User: The target is UPF0235 protein DRN01_01030, from Thermoplasmata.

Target sequence: MTNVDDSIGESMEGVTLKIHVSTNSKKNLFPAGYDEWRKSIEIHVTQPPQDNKANKEIIQIISNFFNTKTENVKIISGKSSREKRIMVLSMSKKEVIDKLRGAFDELQ

Starting binder: HKELIRKFEITLAVYRQAIEESGDPAEDIFDLFIDTLEIFFENNGMNSSDMVAKLEKIFKEQAAKYPDEQRAVLRGVLDTAYELFLEMLQ

Computed backbone of the complex, before any changes:
Amino acid sequence: MTNVDDSIGESMEGVTLKIHVSTNSKKNLFPAGYDEWRKSIEIHVTQPPQDNKANKEIIQIISNFFNTKTENVKIISGKSSREKRIMVLSMSKKEVIDKLRGAFDELQ
Amino acid sequence: HKELIRKFEITLAVYRQAIEESGDPAEDIFDLFIDTLEIFFENNGMNSSDMVAKLEKIFKEQAAKYPDEQRAVLRGVLDTAYELFLEMLQ
Repeated sequence: MTNVDDSIGESMEGVTLKIHVSTNSKKNLFPAGYDEWRKSIEIHVTQPPQDNKANKEIIQIISNFFNTKTENVKIISGKSSREKRIMVLSMSKKEVIDKLRGAFDELQ
Repeated sequence: HKELIRKFEITLAVYRQAIEESGDPAEDIFDLFIDTLEIFFENNGMNSSDMVAKLEKIFKEQAAKYPDEQRAVLRGVLDTAYELFLEMLQ
């Protein structure tokens, strides 16, 4: 069982996620795994790392996963870093954890 | 307009907290905020280019004038963004 709770913080407006980005992937995938060392949720994106398009692609992938609008997903740190923090508005920590754990189970 | 203002206030609160908690350079936080404004405006059928241009000019000028206080400059930019947003809705 992954320790995904360690990558998720509570905020007054929603939850924060720690994300580790793998760029130049063959396909988009979120969640793509969990990194126990970084305590970060893996995401695969097809775009290269130094492009604002990669950040917009990350927002789209994550908003689709949580079935929410792109305006509800905000990158709050790590503009040019593979390690990013993401705010997801209007979701509880339990909802986020349950959805991520369900997705991790399907990867197994 | 009431719901739209509330959503914009939430967006500002998110980035006010990022300014205080993130170790990122202020310029990087500013760029993330601008990207978020563009998405917010697009999702709500609004054009962001005038506000973005004004905010970029203000940040560039004030950050150059106060190079050791860039986080304080960015906090002021967020305050200005709120004022400009309310003006757009009038």

Model: All structures and outcomes here are predicted, not measured, so real binding may differ.

User: The first variant makes T36→S and N43→Q in the binder's second helix. T36 rests against target K74, while N43 hydrogen-bonds to target T70 and touches E71. What happens?

Model: The modelled interface improves, and this becomes the working design. S36 forms a hydrogen bond with K74, and Q43 keeps the asparagine's contacts. The new bond is a plausible source of the gain, though neither mutation is tested alone.

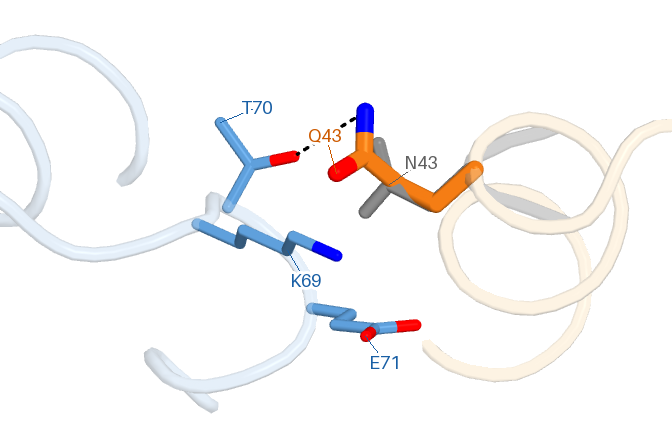
N43→Q beside target T70 and E71, with the old side chain gray, the new one orange and target residues blue. Here and below, any dashes link polar atoms that lie close in one sampled model; the text counts only contacts that most of the models share.

User: What about D24→A with L32→E? Loop residue D24 touches target S77 and hydrogen-bonds to the G78 backbone. L32 lies against target I75, I76, S77 and K79.

Model: The pair is predicted to be very damaging, and the binder has no reliable placement. Alanine cannot make the side-chain hydrogen bond, and glutamate puts a charge where a hydrophobic group sat. Either could be responsible.

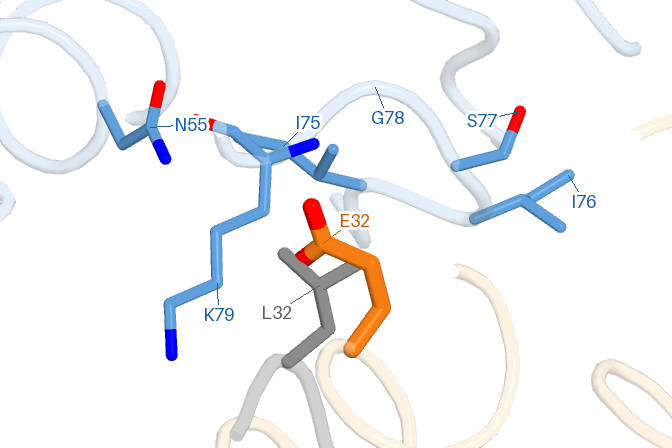
L32→E near target I75, I76, S77 and K79.

User: And K7→I, L32→F and D35→S? K7 forms a salt bridge with target E71, close to the like-charged K69. L32 covers the patch around I75, and D35 hydrogen-bonds to target N52.

Model: This scores far below the working design. F32 keeps the leucine's contacts and reaches G78, but I7 merely touches E71 and S35 only grazes N52. Binder I39 and Q43 stop resting against E71, and V14 leaves target E13. The lost polar bonds may matter, or the larger ring may shift the fit.

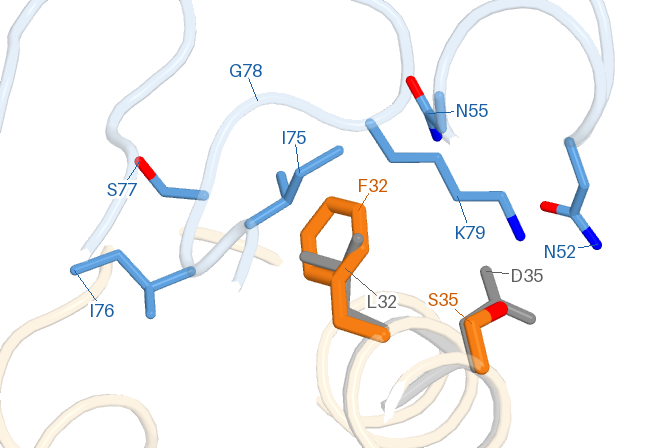
L32→F and D35→S with target N52, I75, I76 and K79.

User: Next come Y15→A and D24→I. Y15, in the first helix, lies against target K74 and I76 and hydrogen-bonds to the I75 backbone. D24 bonds to the G78 backbone.

Model: The modelled interface deteriorates sharply, with no trustworthy binding arrangement. Neither replacement has a polar side chain to meet the target's backbone, and alanine also gives up the ring's broad surface, which probably adds to the cost.

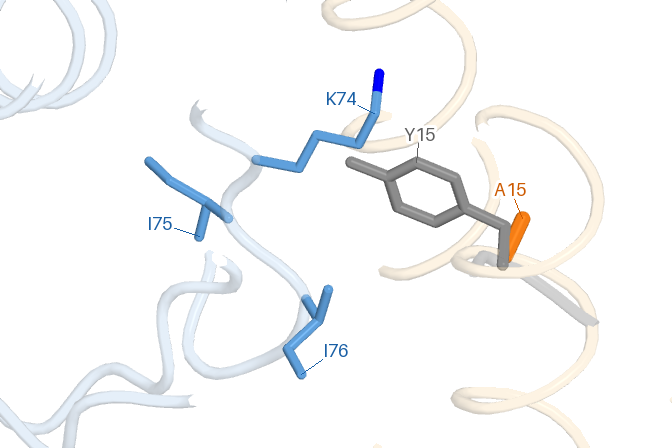
Y15→A overlaid on the earlier design's pose, beside target K74, I75 and I76.

User: How do P25→S and S36→E fare? P25 has no lasting contact with the target, and S36 hydrogen-bonds to its K74.

Model: They score far below the working design. E36 does form a salt bridge with K74, while S25 stays out of contact. The bridge to target K79 shifts from binder D31 to D35, and I39 loses E71. Glutamate may be too long for this spot, or losing proline may loosen the loop.

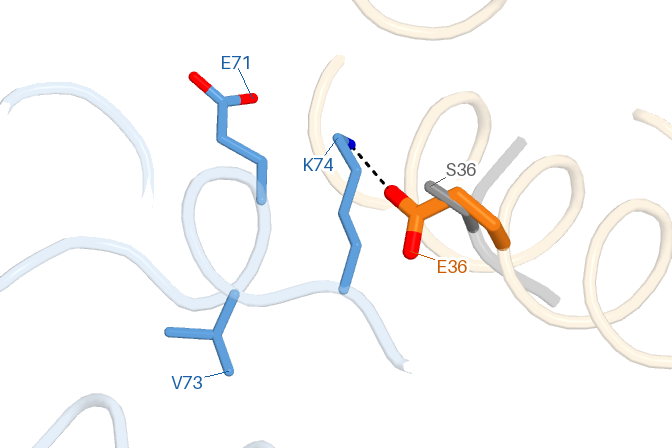
S36→E among target E71, V73 and K74.

User: Now take S22→K, D24→Q and D31→E. S22 only brushes target I76 and S77, D24 meets S77 and the G78 backbone, and D31 forms a salt bridge with K79.

Model: These are predicted to be tolerated, with no clear gain, so the working design stands. Q24 still touches S77 and bonds to the I76 backbone instead, while E31 keeps the bridge. K22 makes no lasting contact, and binder E21 pairs with target R85. The replacements at 24 and 31 seem to do much the same jobs as before.

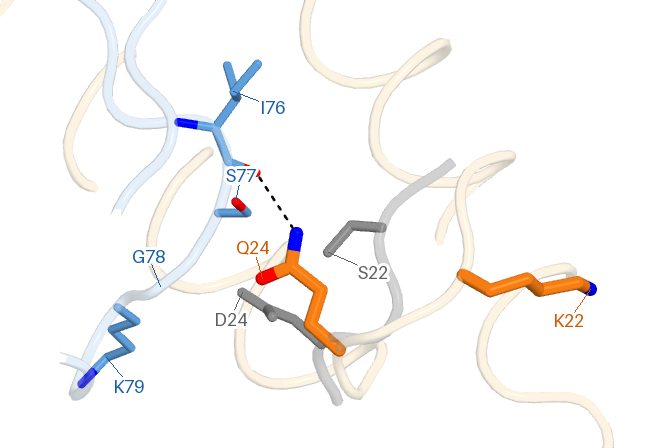
D24→Q and S22→K along target I76, S77, G78 and K79.

User: What of K7→I with N44→L? Both original residues engage target E71, K7 through a salt bridge and N44 through a hydrogen bond.

Model: The combination is predicted to be severely damaging. Neither new side chain stays in contact with the target. Hydrophobic groups cannot satisfy a carboxylate, so the likely cost is leaving E71 short of polar partners.

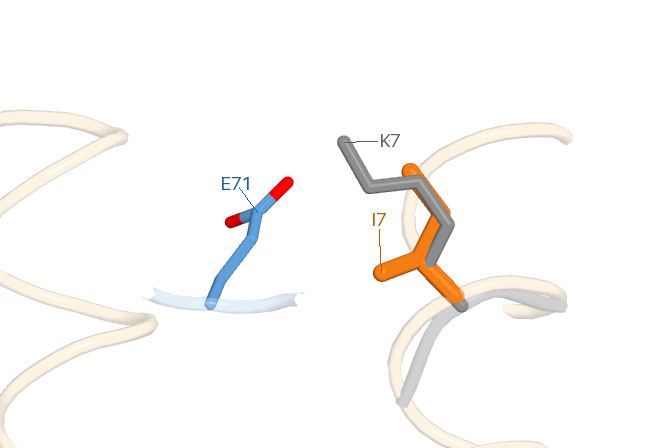
K7→I beside target E71.

User: Another variant has A13→V, S22→P and I39→D. Binder A13 just grazes target E13, S22 brushes I76 and S77, and I39 sits against target I59, T70 and E71.

Model: It scores about level with the working design and is not carried forward. V13 now rests against target E13, which binder V14 leaves, and P22 makes no lasting contact. D39 gives up I59 but hydrogen-bonds to T70 and the E71 backbone. Those bonds may offset the lost hydrophobic contact.

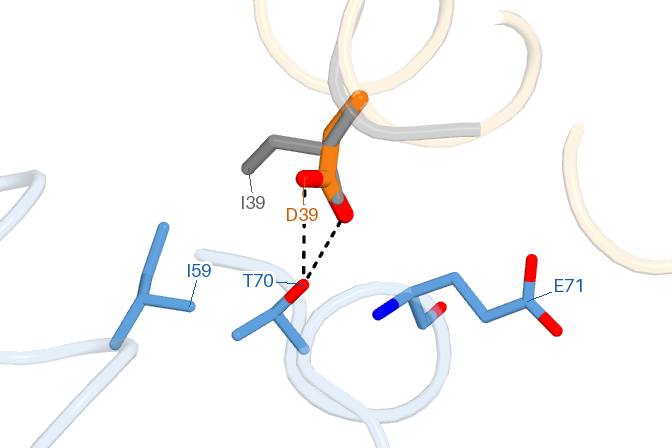
I39→D with target I59, T70 and E71.

User: Consider K7→Y and L32→V. K7 pairs with target E71, and L32 touches I75, I76, S77 and K79.

Model: Here the modelled interface deteriorates markedly. Y7 finds no stable partner, and V32 reaches I75 and K79 but not I76 or S77. Both the missing salt bridge and the thinner coverage of the target's strand could contribute.

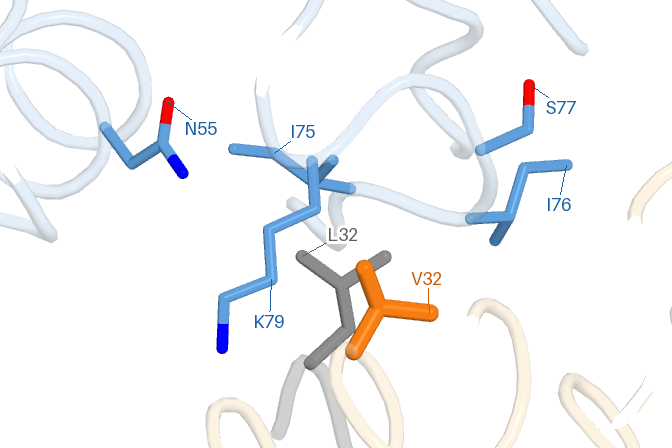
L32→V facing target I75, I76, S77 and K79.

User: And T11→P with L32→V? T11 lies against target K74 and hydrogen-bonds to it, and L32 again starts on the patch around I75.

Model: That variant falls far below the working design, and its position on the target is uncertain. Proline removes the hydroxyl and tends to distort a helix, which may compound the effect of a shorter side chain at 32.

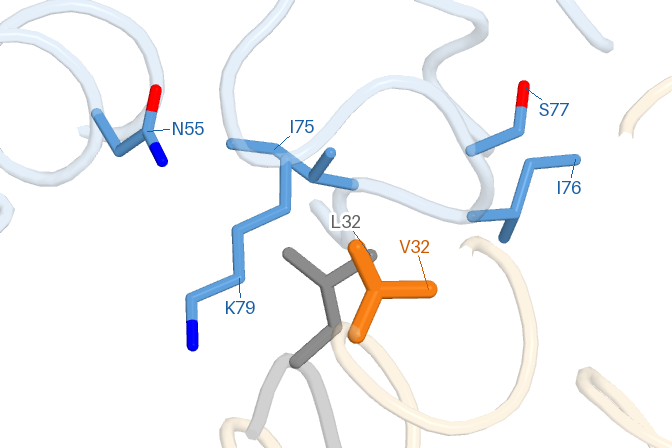
L32→V near target I75, I76, S77 and K79.

User: What do Q43→N and N44→H do? Q43 hydrogen-bonds to target T70 and touches E71, and N44 hydrogen-bonds to E71.

Model: They are predicted to be advantageous, and the working design takes both. N43, the starting residue restored, makes the same contacts as glutamine. H44 keeps the hydrogen bond and also lies against E71, so its ring may help by adding surface without sacrificing polarity.

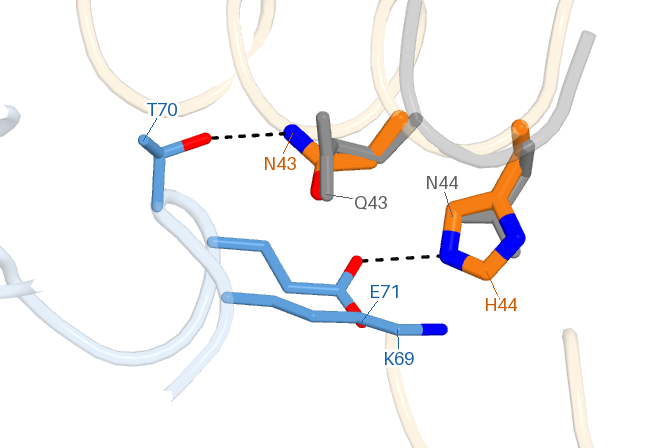
Q43→N and N44→H beside target K69, T70 and E71.

User: Next are I10→T, F40→L and R71→K. I10 touches target E13 and L89, F40 only skims target E71, and the binder's own R71, in its fourth helix, has no lasting target contact.

Model: The modelled interface improves, making this the working design. T10 keeps the isoleucine's partners, L40 settles against target E71, and binder K71 stays out of contact. N43 gains a hydrogen bond to E71, although it and H44 no longer lie as closely against it. A better fit around that glutamate is plausible, but no single mutation can be credited.

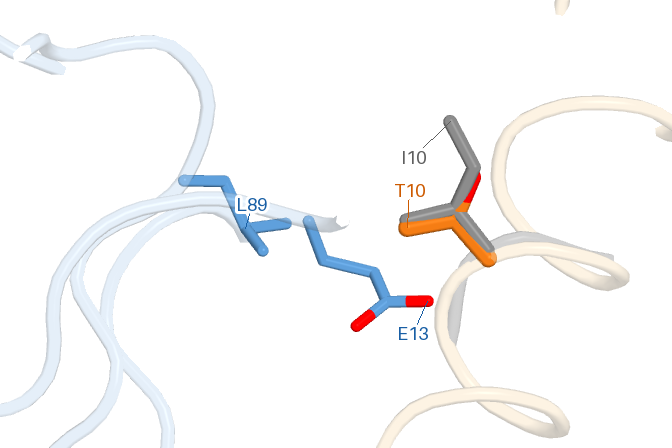
I10→T against target E13 and L89.

User: How about Y15→Q and L32→W? Y15 meets target K74, I76 and the I75 backbone, and L32 spans I75, I76, S77 and K79.

Model: These are predicted to be highly damaging. Q15 scarcely reaches I75, and W32 trades K79 for G78. Binder A18 picks up I76 and D24 shifts toward G78 and K79, while D28 loses K79 and T10 loses target E13. Losing the tyrosine and fitting in a bulky indole may together displace the binder.

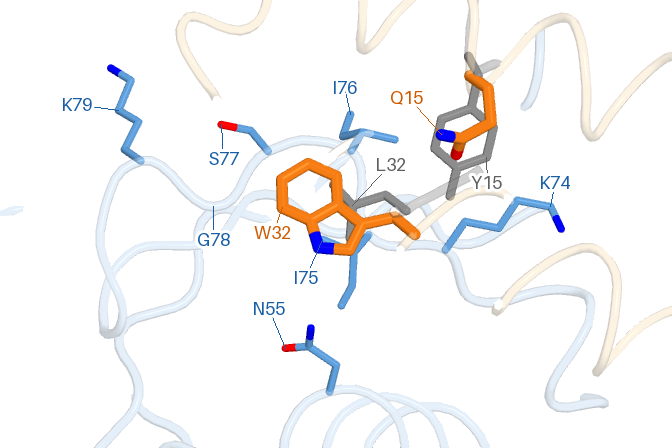
L32→W and Y15→Q along the target stretch from K74 to K79.

User: Then there is S22→M with N43→S. S22 brushes target I76 and S77, and N43 hydrogen-bonds to T70 and E71.

Model: The result scores well below the working design, a large drop. M22 makes no lasting contact, S43 hardly reaches either partner, and I39 loses target I59. New bonds from binder E21 to R85 and from D24 to the K79 backbone do not compensate. Since other replacements at 22 appear in tolerated variants, serine's short reach at 43 is the likelier cause.

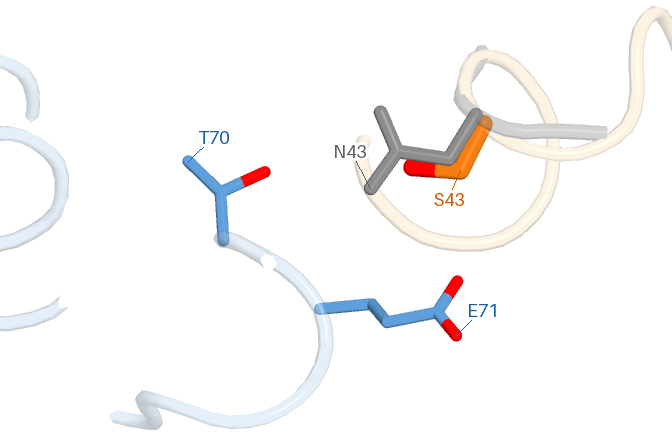
N43→S beside target T70 and E71.

User: What follows from I39→H and H44→R? I39 lies against target I59, T70 and E71, and H44 hydrogen-bonds to E71.

Model: The modelled interface deteriorates badly, leaving no dependable pose. Arginine might seem a natural partner for glutamate, and 39 can be polar, as the aspartate variant shows. Both replacements are larger, so crowding is possible, but there are no reliable contacts to confirm it.

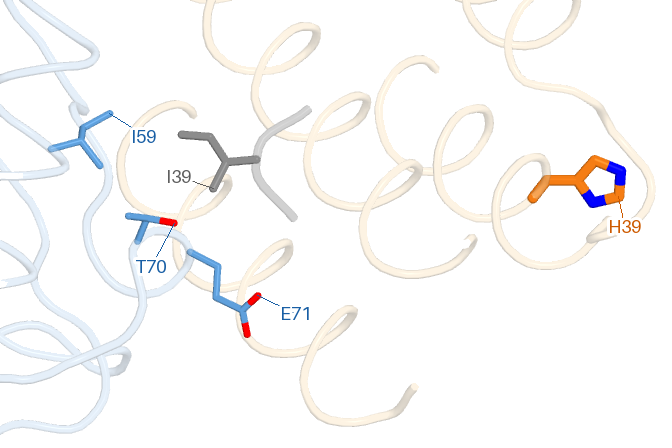
I39→H overlaid on the earlier design's pose, with target I59, T70 and E71.

User: And T11→S, Q17→K and L32→A? Binder T11 touches and hydrogen-bonds to target K74, Q17 hydrogen-bonds to target S11, and L32 covers the patch around I75.

Model: This set scores far below the working design. Serine at 11 keeps only the hydrogen bond, K17 just skims target S11 and E13, and A32 scarcely meets I75 and K79. Binder D28 loses K79, D31 loses its salt bridge, and T10 leaves E13. Alanine probably leaves a gap, though all three mutations weaken contacts.

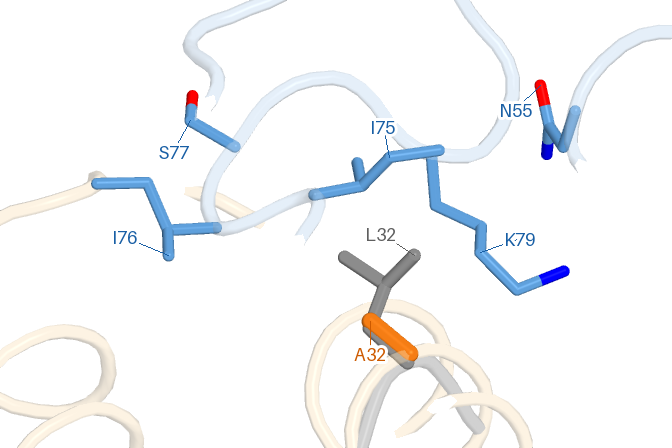
L32→A opposite target I75, I76, S77 and K79.

User: Which design is best overall?

Model: The working design carrying I10→T, T36→S, F40→L, N44→H and R71→K scores far above the start, and its predicted interface is confident.

Final binder: HKELIRKFETTLAVYRQAIEESGDPAEDIFDLFIDSLEILFENHGMNSSDMVAKLEKIFKEQAAKYPDEQKAVLRGVLDTAYELFLEMLQ

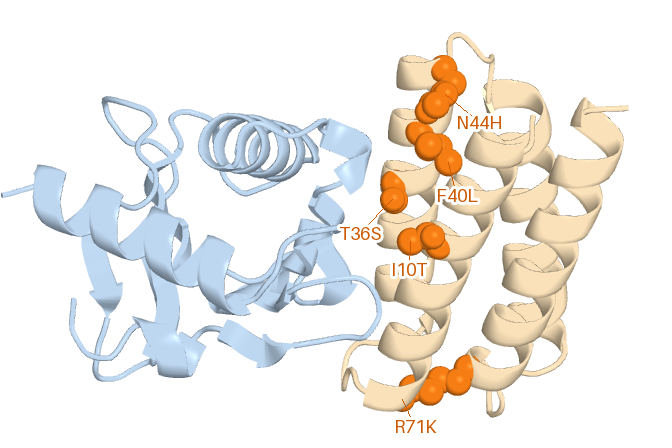
The final complex, with the target pale blue, the binder pale orange and side chains that differ from the start as orange spheres.

User: What does this target want from a binder?

Model: The predictions favor close coverage of the target stretch from K74 to K79. Binder Y15 supplies a ring and a backbone hydrogen bond, and L32 a medium-sized hydrophobic side chain. Every variant replacing either fares much worse, though always with other mutations present. Small hydroxyl residues at binder 11 and 36 suit target K74, an acid at 31 suits K79, and aspartate or glutamine at 24 can bond to the backbone.

Around target T70 and E71, the predictions favor lysine at binder 7, an amide at 43 and histidine at 44, with leucine at 40 alongside. Binder 39 accepts isoleucine or aspartate, and 22 looks permissive. T10, V14 and Q17 cover the target's S11, E13, M87 and L89.

They argue against stripping polar partners from E71, shrinking, enlarging or charging position 32, putting proline in the first helix, and assuming that an extra salt bridge makes a better design.